User: The target is a YdhG-like domain-containing protein from a Bacteroidales bacterium.

Target sequence: MYNKSKEVDIYINSFDGDVKAKLIEIRELIIENAPLSNECISYQMPTYKGNGPIVYFGGFKNHVSLFPTSNGIEAFEEELKEYKHSKGTVQFPVSKPLPIDLIKRIVLFRVKEDLEKGALNCYSKKKKLQ

Starting minibinder sequence: SSNERRNFTDEELEAIARRFMAKLRARGRMTDDRQEAVPDAIVIARDEAMSEAEMERIVFNRQ

Expert: All structures and binding outcomes discussed here are computed predictions, not measurements.

User: Leu13, in the binder's first helix, rests against the target's Tyr43. What does L13M do?

Expert: The substitution is predicted to be tolerated, with binding essentially unchanged. Met13 lies against the same tyrosine, so either hydrophobic side chain seems able to cover this part of the ring. The starting design remains the template, the best design so far, on which each mutant is built.

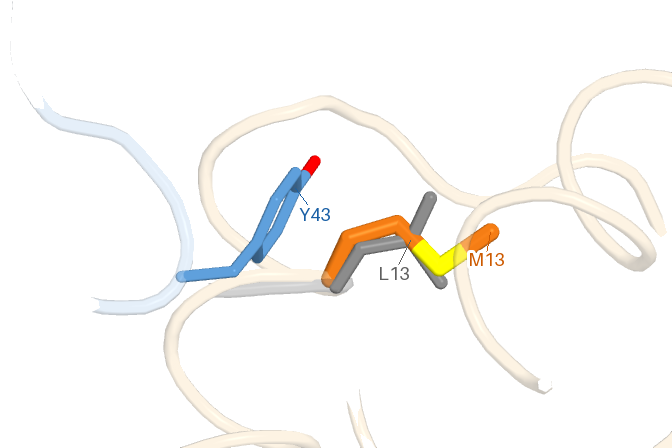
L13M beside target Tyr43, with the old side chain in gray, the new one in orange and target residues in blue. Throughout, dashed lines are the polar contacts of just the one model drawn; the text follows the consensus of the predictions, so the two can differ.

User: In the binder's second helix, Arg46 touches target Pro53. What happens with R46P?

Expert: This mutant is predicted to bind far more weakly, and it has no reliable placement on the target. Proline lacks a backbone amide hydrogen and tends to kink helices, so it probably distorts the helix that supplies most of the interface. The template keeps Arg46.

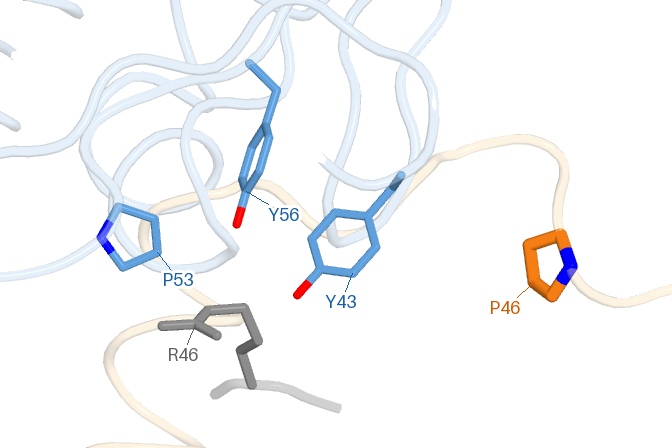
R46P overlaid on the template's pose, with target Tyr43, Pro53 and Tyr56.

User: Binder Glu36 hydrogen-bonds to target His63, Ser65 and Gln91, and nestles against Phe60, Phe67, Thr89 and Gln91. How does E36Y fare?

Expert: It is predicted to be severely damaging, so Glu36 stays. The modelled complex is too uncertain to assign new contacts, but a bulky, rigid ring may fit poorly in a site that closely surrounds the slimmer glutamate.

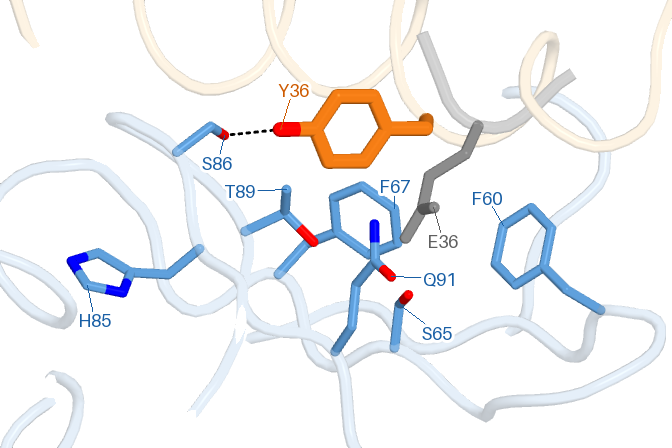
E36Y among target residues including Phe60, Ser65, Phe67 and Gln91.

User: What about I42R, where the binder's isoleucine leans on target Tyr43?

Expert: Much weaker binding is predicted, and the template is unchanged. No trustworthy arrangement of the two proteins emerges. One possibility is that a charged side chain is costly to bury where a hydrophobic one covers the tyrosine.

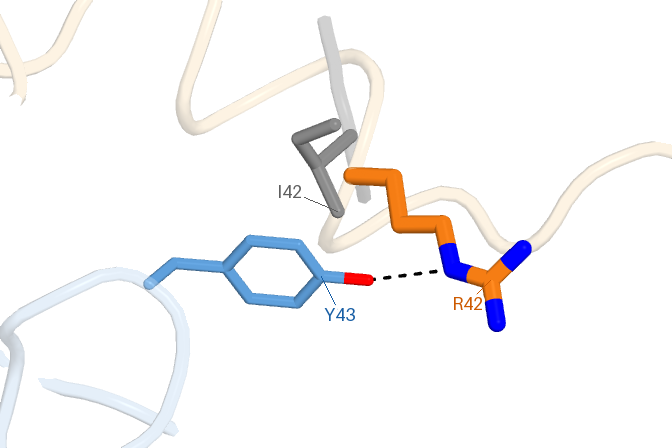
I42R next to target Tyr43.

User: Binder Val43 sits against target Tyr56, Phe67 and Thr69. Does V43I change anything?

Expert: Predicted binding stays about the same. Ile43 meets the same target residues, and binder Ala17 now touches target Tyr43. The patch appears to have room for an extra carbon without rewarding it, and the template retains its valine.

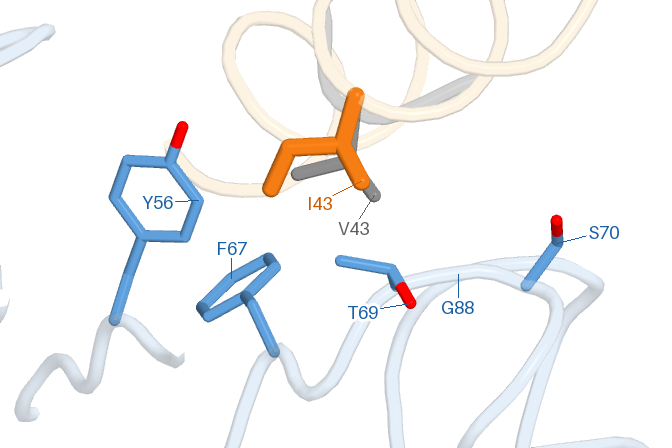
V43I with target Tyr56, Phe67, Thr69, Ser70 and Gly88.

User: Pro39, within the binder's second helix, contacts target Met45 and Phe67. What is the effect of P39H?

Expert: The mutant is predicted to bind more tightly and becomes the template. His39 preserves those contacts and adds a hydrogen bond to the backbone of target Tyr43. Elsewhere, binder Asp10 hydrogen-bonds to that tyrosine, while binder Met21 and Gln35 meet target Gln44 and Phe60, respectively. Histidine probably helps by combining a flat packing surface with polar nitrogens, and removing proline may also let the helix settle more closely against the target.

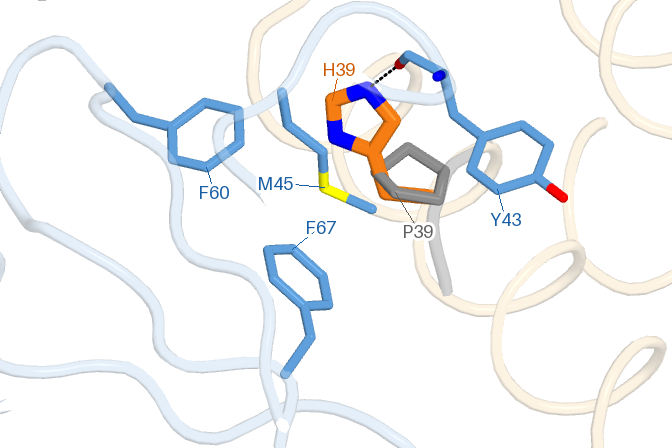
P39H with target Tyr43, Met45, Phe60 and Phe67.

User: Binder Glu36 still bonds to target His63, Ser65 and Gln91 in this template. What does E36T give?

Expert: Binding is predicted to weaken, and the substitution is not kept. Thr36 only grazes the surrounding target residues, and binder Asp40 loses its hydrogen bonds to target Thr89. Threonine is polar, but it seems too short to fill the site or reach glutamate's partners.

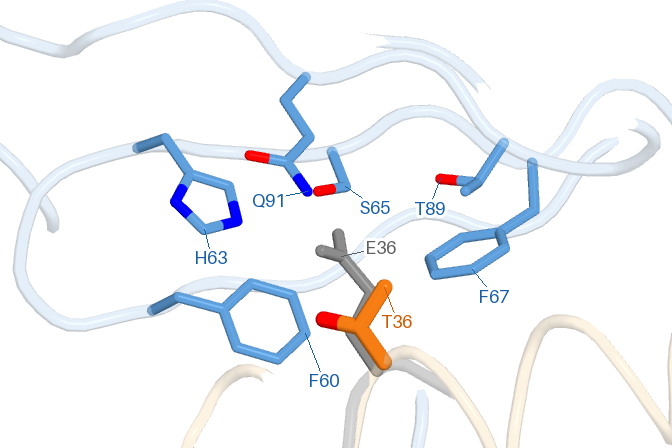
E36T amid target Phe60, His63, Ser65, Phe67, Thr89 and Gln91.

User: Binder Asp40 hydrogen-bonds to a target loop, through the side chains of Ser86 and Thr89 and the backbone of Gly88 and Thr89. And D40E?

Expert: That substitution is predicted to be advantageous and joins the template. Glu40 still bonds to target Ser86, Thr89 and the Gly88 backbone, trades the Thr89 backbone for that of Lys87, and lies against Gly88. Binder Asp47 loses its bond to the backbone of target Ser70. The extra methylene plausibly seats the same carboxylate better along the loop, whose backbone amides and hydroxyls suit a negative charge.

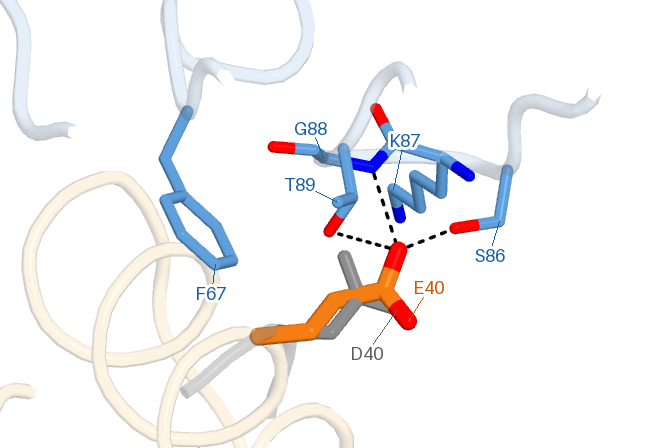
D40E beside target Phe67 and residues Ser86 to Thr89.

User: How about E36L, given that the binder's glutamate both hydrogen-bonds in its site and contacts target Phe60 and Phe67?

Expert: Leucine is predicted to be tolerated, with no gain, so the template keeps Glu36. Leu36 fits against target Phe60, His63, Thr89 and Gln91 without hydrogen bonds, and binder Glu40 now touches Thr89 instead of bonding to it. Hydrophobic burial apparently makes up for the lost polar interactions, which suggests that filling this site matters more than carrying a negative charge.

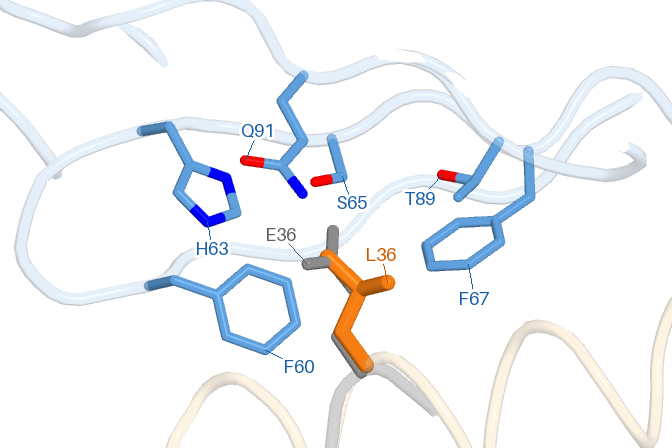
E36L surrounded by target Phe60, His63, Ser65, Phe67, Thr89 and Gln91.

User: And E36K, replacing that same partner of target His63, Ser65 and Gln91?

Expert: The prediction is for far weaker binding, and Glu36 is retained. Lys36 bonds to target His63 and Gln91 and touches Phe60, but misses Ser65, Phe67 and Thr89. Binder Glu40 also loses its bond to Thr89, although that happens with the tolerated leucine too. The likelier cost is a positive charge in a partly enclosed site with no acidic partner.

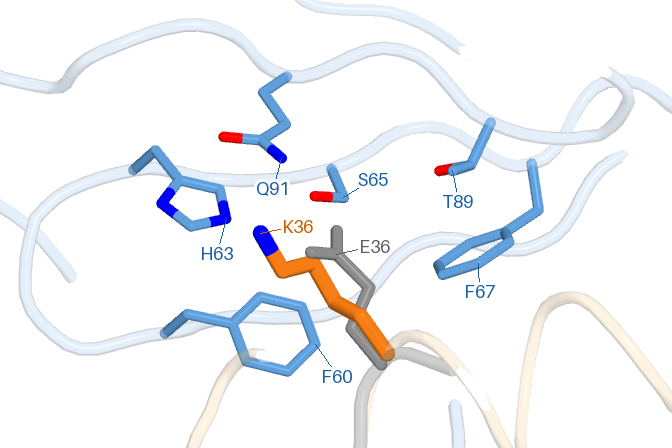
E36K with target Phe60, His63, Ser65, Phe67, Thr89 and Gln91.

User: Binder Asp32 touches target Phe60 and hydrogen-bonds to the backbone of Lys61. What follows from D32L?

Expert: It is predicted to be highly damaging, so Asp32 stays. Leu32 still meets Phe60 but cannot make the backbone bond. Other contacts rearrange, with some gained, while binder Glu36 loses its packing with target Thr89 and Gln91. Aspartate may pin this end of the helix to the target, and its charge also suits a helix's first turn.

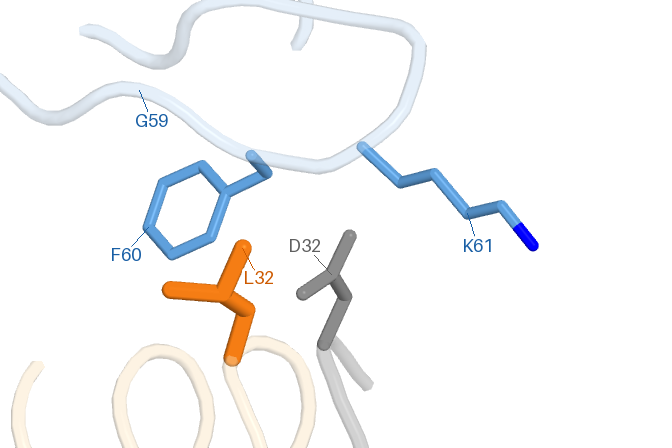
D32L near target Gly59, Phe60 and Lys61.

User: What does E36Y do in the present template, where binder Glu36 still bonds to target His63, Ser65 and Gln91?

Expert: Again the mutant is predicted to bind much more weakly and is set aside. Tyr36 presses against target Ser65, Phe67, Thr89 and Gln91 with none of glutamate's hydrogen bonds. The binder shifts, its Asp10 and Glu14 losing bonds to target Tyr43 and its Glu40 losing the bond to target Gly88. The ring seems to fit only by displacing the rest of the interface.

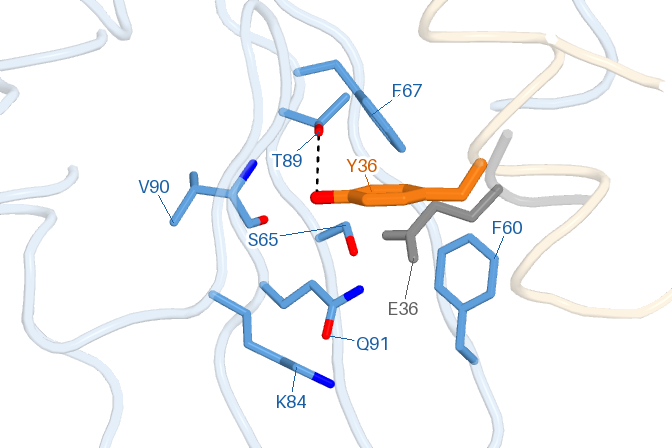
E36Y with target residues including Phe60, Ser65, Phe67, Thr89 and Gln91.

User: Back at binder Ile42, which contacts target Tyr43, how does I42F compare?

Expert: It is predicted to bind more weakly, leaving the template as it is. Phe42 still touches the tyrosine, but binder Glu14 loses its hydrogen bond to that residue's backbone. The larger, stiffer ring may nudge the tyrosine's loop away from the binder's first helix.

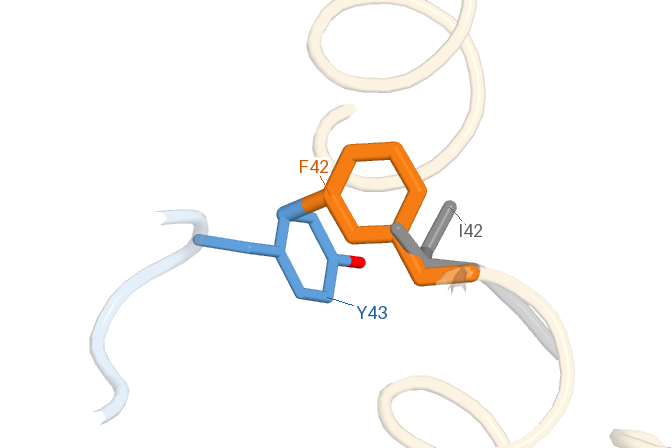
I42F alongside target Tyr43.

User: Asp10, in the binder's first helix, hydrogen-bonds to target Tyr43. What comes of D10E?

Expert: Tighter binding is predicted, and this mutant is the new template. Glu10 gives up the tyrosine bond for a salt bridge with target Lys49, while binder Glu14 gains contact with target Ser42. The longer side chain probably brings the negative charge within reach of the lysine.

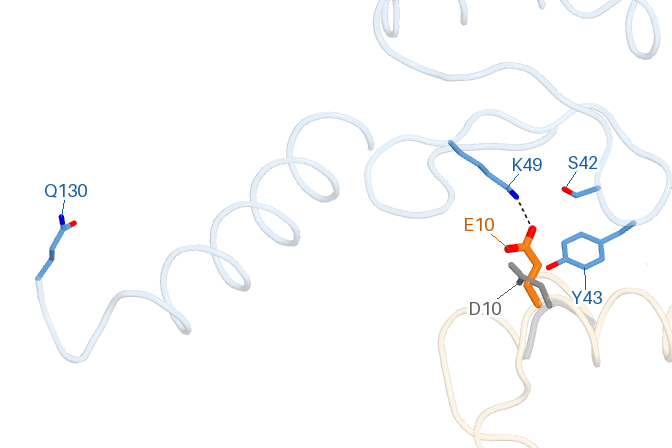
D10E with target Ser42, Tyr43, Lys49 and Gln130.

User: With binder Ile42 still against target Tyr43, what does I42M do?

Expert: Methionine is predicted to be advantageous and is carried forward. Met42 keeps the tyrosine contact, binder Glu10 adds a hydrogen bond to target Ser42, and binder Glu40 adds one to the backbone of target Thr89. A flexible, unbranched side chain may mold itself around the ring and let both helices sit more closely.

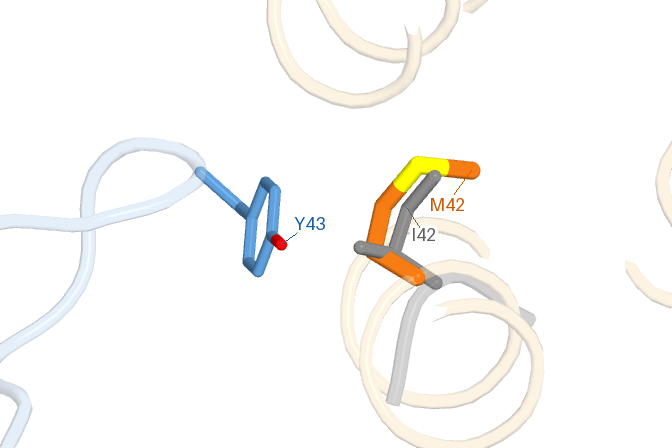
I42M beside target Tyr43.

User: Binder Met42 now covers target Tyr43. What happens with M42L?

Expert: The mutant is predicted to bind far more weakly, so Met42 stays. Leu42 also touches the tyrosine, but binder Glu10 loses its salt bridge to target Lys49, and binder Glu14 loses its contact with target Ser42 and its bond to the Tyr43 backbone. New contacts from binder Glu10 and Arg46 do not appear to compensate. Leucine's branching, further out than isoleucine's, may sit awkwardly here, though the contacts do not fully explain so large a drop.

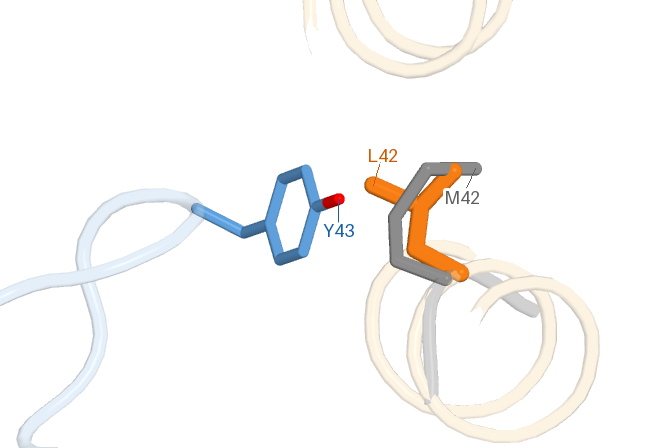
M42L next to target Tyr43.

User: Which design comes out best overall?

Expert: The one carrying D10E+P39H+D40E+I42M. It is predicted to bind far more tightly than the starting design, and its interface is modelled with confidence.

Final sequence: SSNERRNFTEEELEAIARRFMAKLRARGRMTDDRQEAVHEAMVIARDEAMSEAEMERIVFNRQ

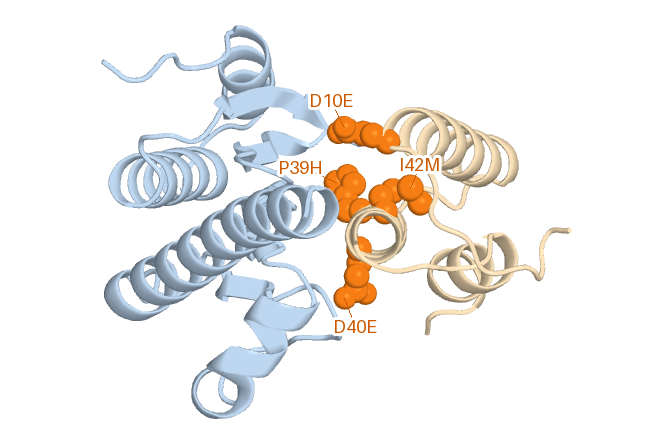
The whole final complex, with the target in pale blue, the binder in pale orange and the side chains of D10E+P39H+D40E+I42M as orange spheres.

User: What does this target want from a binder?

Expert: The predictions favor a helix laid across the target's aromatic surface around Tyr56, Phe60 and Phe67, secured by hydrogen bonds to the backbone of nearby loops. On the binder, that means aspartate at 32 for target Lys61, histidine at 39 for target Tyr43, and glutamate at 40 for the loop from Ser86 to Thr89. Binder position 36 does best with a medium-sized side chain that fills its site, either glutamate or leucine, and position 43 accepts valine or isoleucine.

Around target Tyr43, the predictions favor hydrophobic cover from methionine at binder position 42 and leucine or methionine at 13. Nearby, glutamate at 10 reaches target Lys49.

They disfavor threonine at binder position 36 and phenylalanine at 42. The heaviest predicted penalties come from tyrosine or lysine at 36, arginine or leucine at 42, leucine at 32, and proline within the helix at 46.